The target is a CopG family transcriptional regulator from Gammaproteobacteria.

Target sequence: MRISKTFLAISLLVANMAVSAESKPIDIVVHRSPTCTCCGKWLEHLKENNFNVEDIVTNDVQSIKDKYGVTREMASCHTAIVDGYVVEGHVPANDIKTLLKAKPKVVGIAVPGMVNGSPGMEMGETKDPYKVMSFDRENHAKVFNSYEGTQ

Starting binder sequence: DNGRLELMLESVFFFFEQEFQDMVEDAKNDKKKKKLARKILRMLLRFFKRKYREAKKNAKTKAQKLIVEFFKNMVKLIKIFLKKLR

Co-folded model of the target and the binder:
């Protein structure tokens, strides 16, 4: 039956696409202070998005920032390393995935400071607008992605 | 709400961490600025040690315990930056 062969071929294509979409978790190492409770919610956001998180609690996150070239203007409450890139602060998981696919010539990406509405910092029903920034060691920064808030 | 308190305390901690890093970086090649920075940090250390002891004395609620932990971590942070200024 011609219809049965076409349906079988389409089914095999869909099955292969689903298998190809199911990739290995992305390994990420997160350095955070013991007081960073909103960091914990960000870690859960990553785990829900196919990341394998190593959570390193330290009282000296600044030494990690210095080691990996986090500039002062990009700094946030925690610092993560993934595939040689810095991910600073509450960066959405999809932007990390975009970074790893594009492999730009940068130190990493950041959500600087402490922004209500970024992943793990959703306080109440409103969200502030924010930007994900890419940066280098000389503090040359560009907008990597933008998030409009609510109201 | 304890969630809002935690966020505020984390934001304040991050603010001080940035200010201390600025102070240390500004002082690293200036003996006079290094001496001033140590004086300021030692004064803040005494302040936060006192606040820690006061807060710990009667901490019963979750909010009070969060504040105790904040003061404890501020003391640890200042000690780290004092070591960087030696």
């Amino acid at each position: 039956m011609r219809i049965s062969k076409t349906f079988l071929a389409i089914s095999l294509l869909v099955a292969n696409m689903a298998v190809s979409a199911e990739s290995k978790p992305i390994d990420i190492v997160v350095h955070r202070s013991p007081t960073c409770t909103c960091c914990g919610k960000w870690l859960e956001h990553l785990k829900e998005n196919n990341f394998n998180v190593e959570d390193i609690v330290t009282n000296d996150v600044q030494s990690i920032k210095d080691k990996y070239g986090v500039t002062r203007e990009m700094a946030s409450c925690h610092t993560a390393i993934v595939d040689g890139y810095v991910v600073e602060g509450h960066v959405p998981a999809n932007d990390i995935k975009t970074l790893l696919k594009a492999k730009p010539k940068v130190v990493g990406i950041a959500v600087p400071g402490m922004v209500n509405g970024s992943p793990g910092m959703e306080m109440g029903e409103t969200k502030d607008p924010y930007k994900v920034m890419s940066f280098d060691r000389e503090n040359h920064a560009k907008v990597f992605n933008s998030y409009e808030g609510t109201q | 709400d304890n969630g809002r308190l935690e966020l505020m305390l984390e934001s304040v901690f991050f603010f001080f961490e940035q200010e201390f890093q600025d102070m240390v970086e500004d002082a690293k090649n200036d003996k006079k600025k290094k001496k001033l920075a140590r004086k300021i940090l030692r004064m803040l250390l005494r302040f936060f040690k006192r606040k820690y002891r006061e807060a710990k004395k009667n901490a019963k609620t979750k909010a009070q315990k969060l504040i105790v932990e904040f003061f404890k971590n501020m003391v640890k942070l200042i000690k780290i930056f004092l070591k960087k200024l030696r």

Every structure and outcome here is a computed prediction, not a laboratory measurement.

What does the replacement I80K do to the starting design, which serves as the reference until a variant improves on it? I80, on the binder's third helix, rests against target N59 and D60. The prediction is essentially unchanged, so the reference stays. The lysine only grazes N59, and binder K84 loses its salt bridge to D60, which suggests that these contacts matter little in this design.

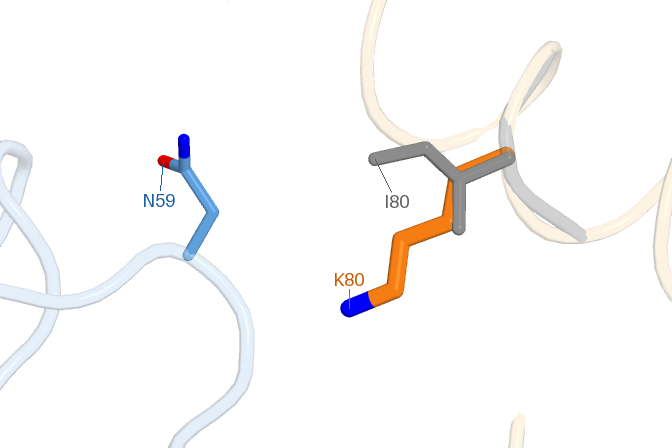
I80K beside target N59, with the old binder laid onto the new pose, the old side chain in gray, the new one in orange and the target in blue. Each close-up shows one of several predicted models, with close polar atoms joined by dashes; a bond that most other predictions lack is treated as absent in the text.

How does L7E/F14R fare on the first helix? Binder L7 lies against target M121 and M123, and binder F14 against target A75, S76, C77, G113 and M114. The result is a predicted loss. The binder can no longer be placed reliably, probably because burying charges against these largely nonpolar surfaces is costly, though either replacement could be responsible.

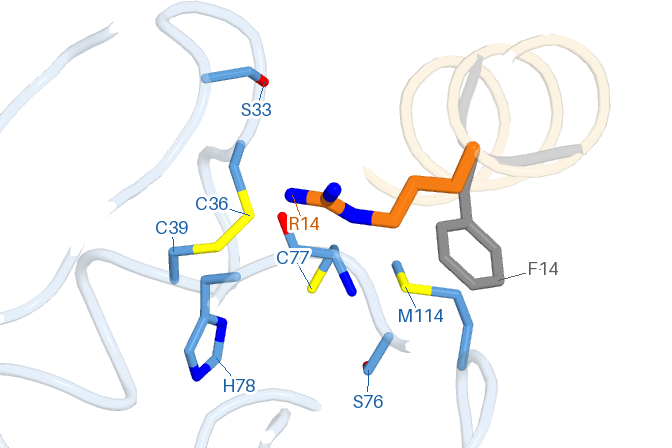
F14R, laid onto the earlier design's pose, among target residues including C36, S76, C77 and M114.

What about F14L/Q18R, which keeps position 14 hydrophobic? Binder F14 covers the target patch around C77 and M114, while binder Q18 only brushes target R72 and A75. This pair brings a predicted loss, with no dependable binding mode. Leucine may fill the patch less well than a flat ring, and the new arginine may be repelled by R72; the trial cannot separate the two.

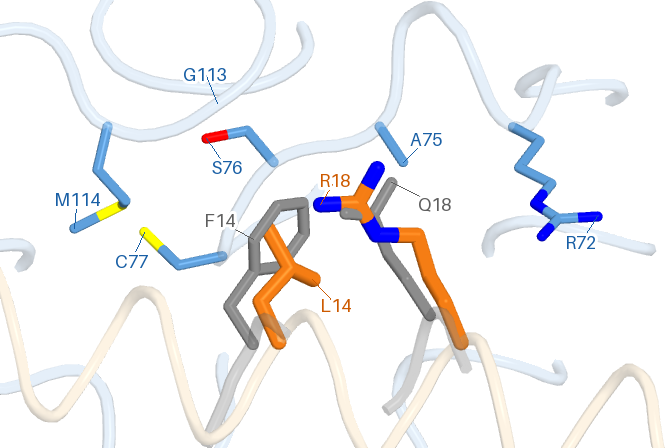
F14L/Q18R with target R72, A75, S76, C77, G113 and M114.

What follows from E17Y/D22E? Binder E17 makes marginal contact with target V61 and Q62, and binder D22 forms a salt bridge with target R72. A predicted loss follows, and the binder's position becomes uncertain. The tyrosine may be too bulky, or the longer acid may meet R72 poorly, but there are no reliable contacts to check either idea against.

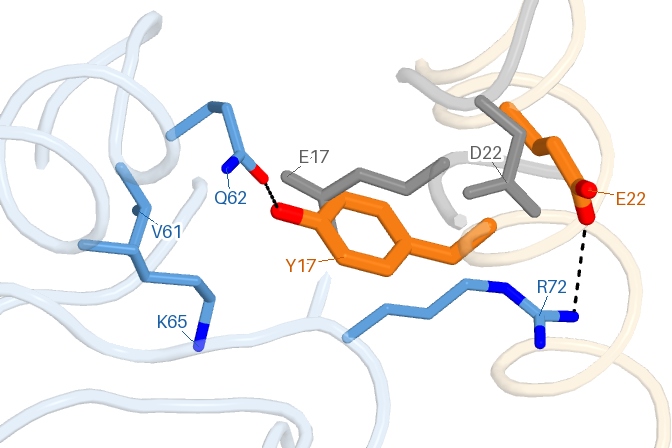
E17Y/D22E with target V61, Q62, K65 and R72.

How does the design respond to R4H/K84L? Binder R4 leans on target M123, and binder K84 pairs its charge with target D60. It responds with a predicted loss. No well-defined complex emerges. Both replacements remove a long, positively charged side chain, so the cause could be the missing reach toward M123, the missing attraction to D60, or both.

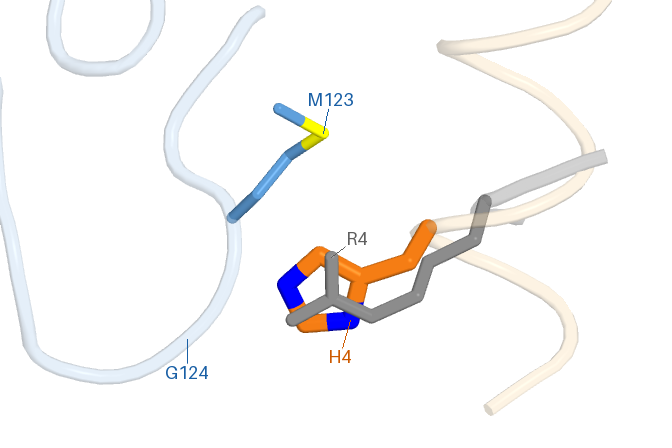
R4H near target M123 and G124.

Does S11T make a difference? Binder S11 only just reaches target M114. The prediction stays about level, and the replacement is not kept. Threonine touches M114 as lightly as serine does, so one added methyl group seems too little to matter, even though binder F13 now meets target T35.

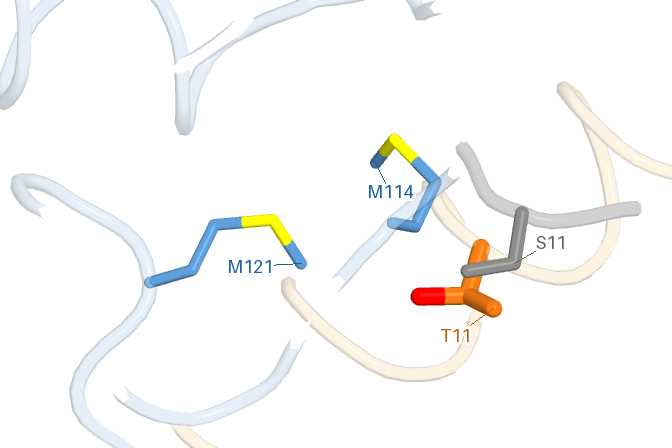
S11T near target M114 and M121.

What happens with F14E/E25S? Binder F14 sits on the target surface formed by A75 to C77, G113 and M114, whereas binder E25 has no consistent partner. The outcome is a predicted loss, and the binder finds no trustworthy placement. F14E is the likelier cause, since a carboxylate gives up favorable contact with water when buried, but it is not tested alone.

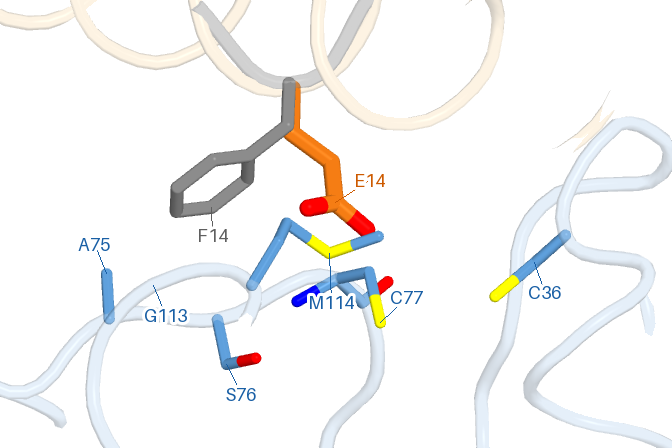
F14E, laid onto the earlier design's pose, with target C36, A75, S76, C77, G113 and M114.

What comes of shortening an acid with E10D? Binder E10 lies along target T35, C36 and T37, and it hydrogen-bonds to the T37 side chain and the backbone of target T37 and C38. This is a predicted gain, and the variant becomes the reference. D10 keeps the backbone hydrogen bonds, gives up the one to the T37 side chain, and nestles against C36 and C38. Backbone NH groups at the start of a helix are good partners for a carboxylate, and aspartate may hold them with less flexibility to sacrifice.

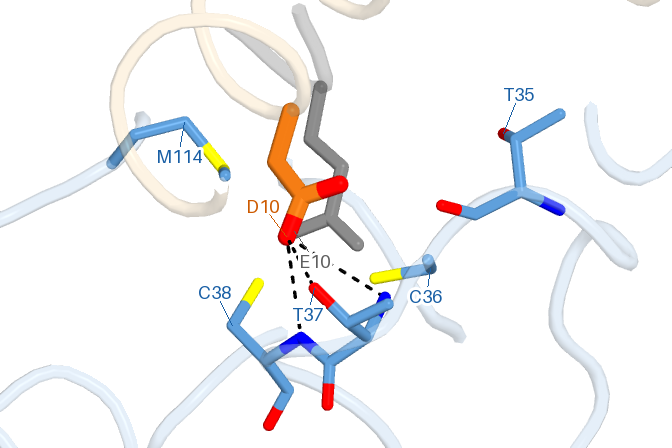
E10D with target T35, C36, T37, C38 and M114.

With D10 in place, where does L7M/I80V lead? In this reference, binder L7 contacts target C38, M121 and M123, and binder I80 contacts target N59. It leads to a predicted gain, and both replacements are carried forward. M7 leaves C38 but stays with the target methionines, V80 meets both N59 and D60 of the target, and binder K84 adds a hydrogen bond to target S63. Flexible methionine may mold better to its neighbors, or the smaller valine may let the third helix settle; neither can be credited alone.

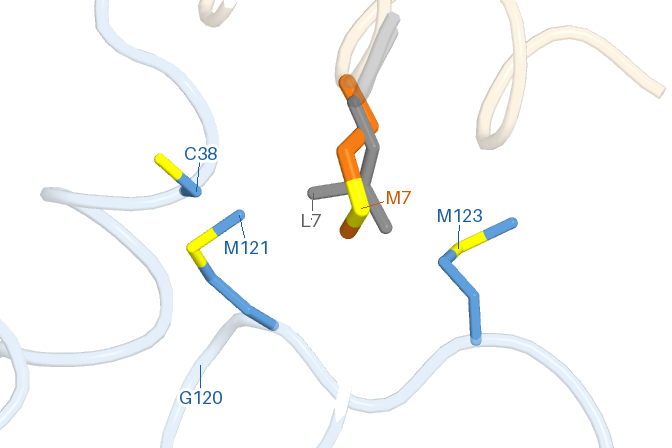
L7M with target C38, G120, M121 and M123.

How does V80H compare with the new reference? Binder V80 is seated against target N59 and D60. The predicted loss is large. Histidine makes a hydrogen bond to the N59 backbone, but binder F13, N73 and K76 lose touch with target S33, P34 and N59, respectively. Accommodating the ring seems to disturb both contacting helices, at a cost the new hydrogen bond does not repay.

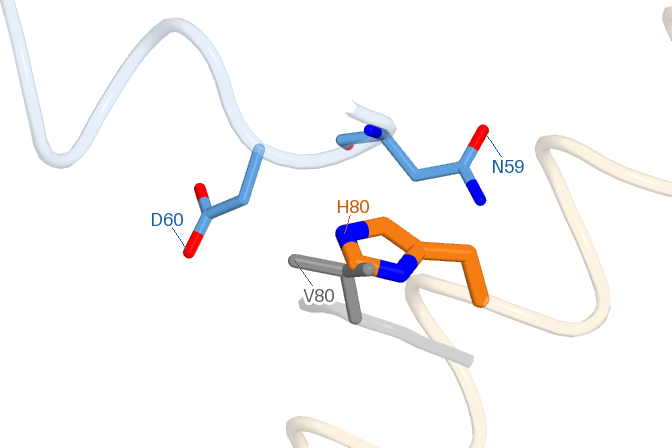
V80H beside target N59 and D60.

What is the effect of G3Q/E6V/D10P/F81Q? Binder G3 and F81 skim target M123 and Q62, respectively, binder E6 rests on target T37, and binder D10 holds the backbone of target T37 and C38. Together they cause a large predicted loss, leaving no credible arrangement of the complex. Proline is the chief suspect, because it lacks the carboxylate and tends to break helices, although the other replacements may contribute.

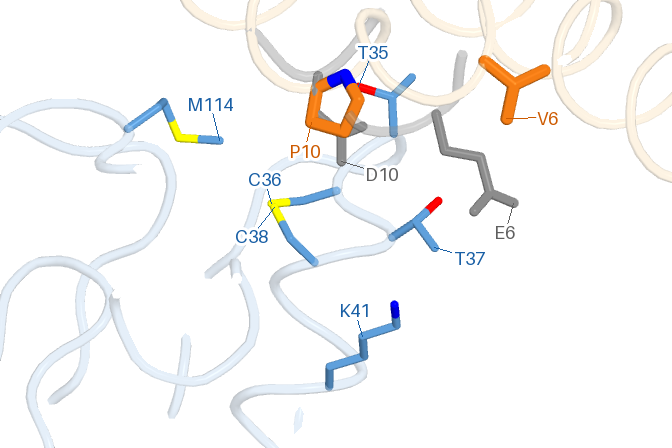
E6V/D10P with target T35 to C38, K41 and M114.

And what of E6L/F13M/D22S/V80M? Binder E6 touches target T37, binder F13 touches target S33, binder D22 pairs with target R72, and binder V80 meets target N59 and D60. The set gives a large predicted loss. The binder shifts: L6 hardly reaches T37, M13 moves to target T35, S22 hydrogen-bonds to R72, and M80 keeps only N59. Binder M7 picks up target N116, but binder Q18 leaves R72, and binder D10 loses target C36 and its bond to the T37 backbone. That loosening around D10 may explain much of the loss, though it cannot be traced to one replacement.

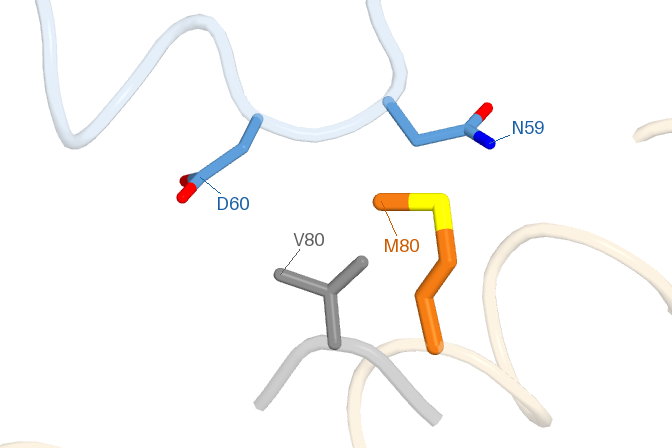
V80M beside target N59 and D60.

What does D10E/Q21E/N73Q/V80E bring? Binder D10 grips target C36 to C38, binder Q21 lies on target Q62, binder N73 on target P34 and T35, and binder V80 on target N59 and D60. It brings a large predicted loss, and the docking becomes unreliable. Undoing the earlier gain at position 10 probably contributes, as may putting an acid next to D60.

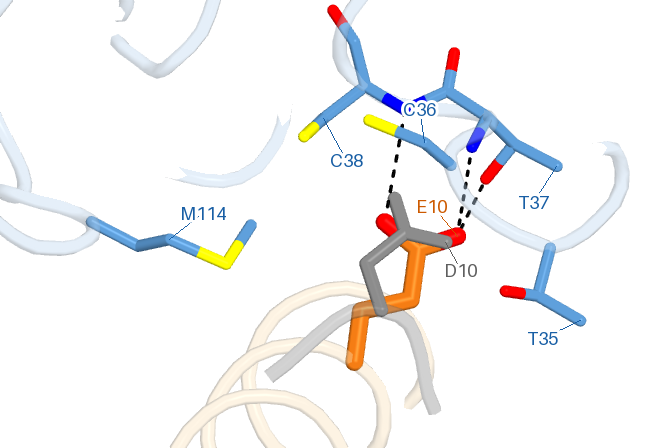
D10E with target T35, C36, T37, C38 and M114.

How does F14W/Q18E/D22S/N73D turn out? Binder F14 occupies its patch around target C77 and M114, binder Q18 and D22 both contact target R72, and binder N73 meets target P34 and T35. A large predicted loss results, with no settled position for the binder. Tryptophan may be too big for the patch, and serine cannot form the salt bridge, but the individual effects remain unresolved.

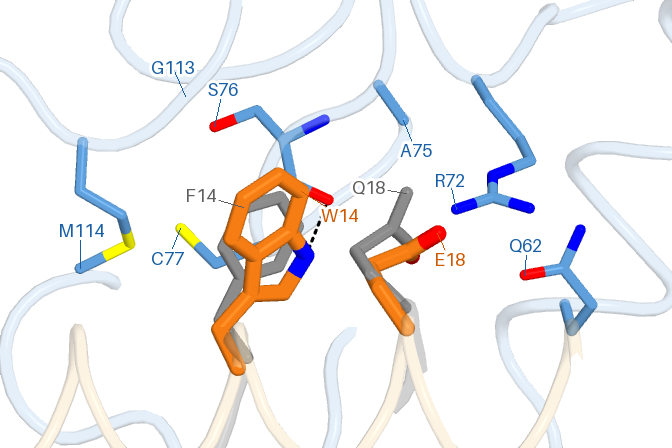
F14W/Q18E with target Q62, R72, A75 to C77, G113 and M114.

What does trimming an amide with Q21N do? Binder Q21 sits against target Q62. The trial yields a predicted gain, and N21 joins the reference. Asparagine still contacts Q62, and the one new feature, binder E25 coming close to target D66, would normally be repulsive. The contacts do not explain this gain.

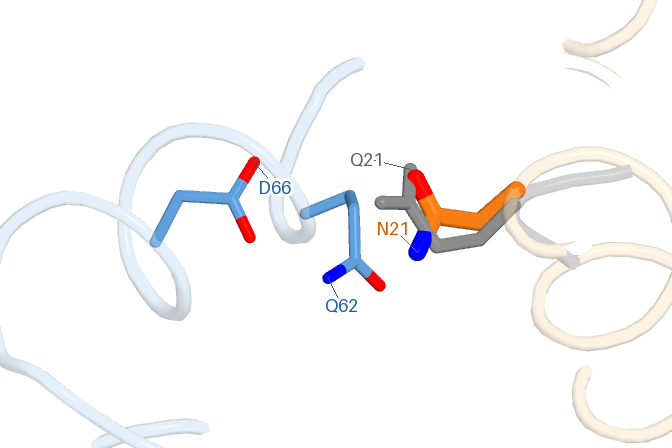
Q21N with target Q62 and D66.

Where does S11M/D22L/L44I/F71Y leave the design? Binder S11 brushes target M114 and binder D22 forms the salt bridge with target R72, while binder L44, on the second helix, and F71, on the third, make no lasting contact with the target. The combination is a predicted gain and becomes the reference. M11 now lies firmly against M114, and L22 stays against R72 without the charge pairing. Binder Q18 trades its packing against R72 for a backbone hydrogen bond with it, and I44 and Y71 remain off the interface. Better nonpolar contact at M114 is a plausible reason, since methionine reaches farther than serine or threonine, but no replacement here is isolated.

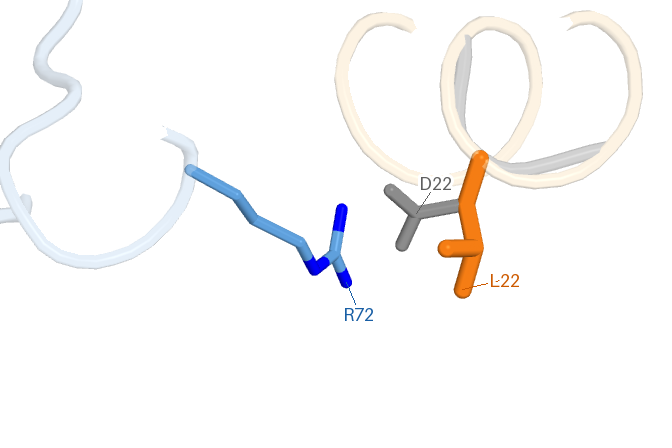
D22L beside target R72.

What difference does V80L make? Binder V80 contacts both N59 and D60 of the target. The answer is a predicted loss, so valine stays. Leucine keeps only D60, and binder K76 also parts from N59. In this setting, shape appears to count for more than hydrophobicity alone.

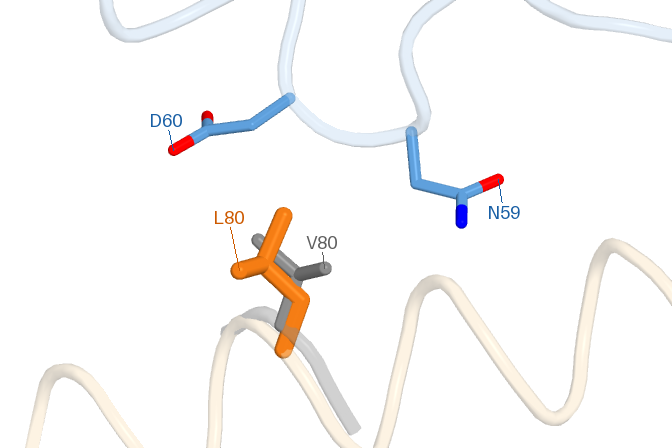
V80L beside target N59 and D60.

The best design overall carries L7M/E10D/S11M/Q21N/D22L/L44I/F71Y/I80V. It shows a large predicted gain over the start, and its interface is modelled with confidence.

Final binder sequence: DNGRLEMMLDMVFFFFEQEFNLMVEDAKNDKKKKKLARKILRMILRFFKRKYREAKKNAKTKAQKLIVEFYKNMVKLIKVFLKKLR

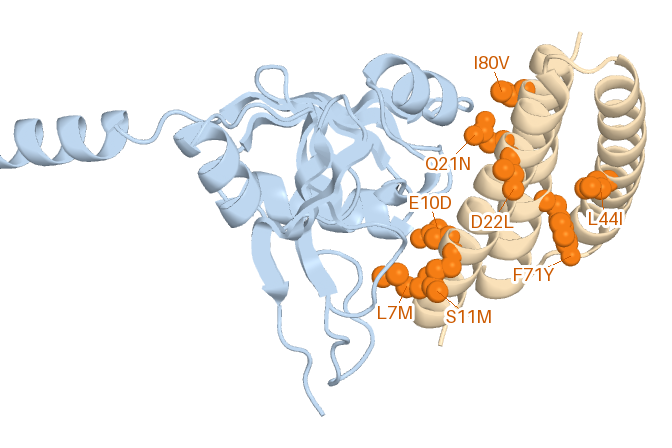
The whole final complex, with the target in pale blue, the binder in pale orange and the side chains that differ from the start as orange spheres.

The predictions favor a binder whose first helix carries most of the interface. The clearest preference is for aspartate at position 10, hydrogen-bonded to the backbone of target T37 and C38. Nearby they favor nonpolar side chains: phenylalanine at 14 on target A75 to C77, G113 and M114, and methionines at 7 and 11 against target M121, M123 and M114, although that evidence comes from combined replacements. Farther along, asparagine is preferred to glutamine at 21, beside target Q62. Position 22 need not be acidic: leucine can lie against target R72, and in the best design binder E19 supplies a salt bridge to that arginine.

On the third helix, the favored design has compact valine at 80 against target N59 and D60, asparagine at 73 on target P34 and T35, and lysine at 84 reaching target D60 and S63. Lysine at 80 is tolerated in the starting design, but in the later references histidine and leucine each do worse than valine. The combined trials also argue, less directly, against replacing F14, putting a charge at 7, placing proline at 10, or setting an acid at 80 opposite target D60.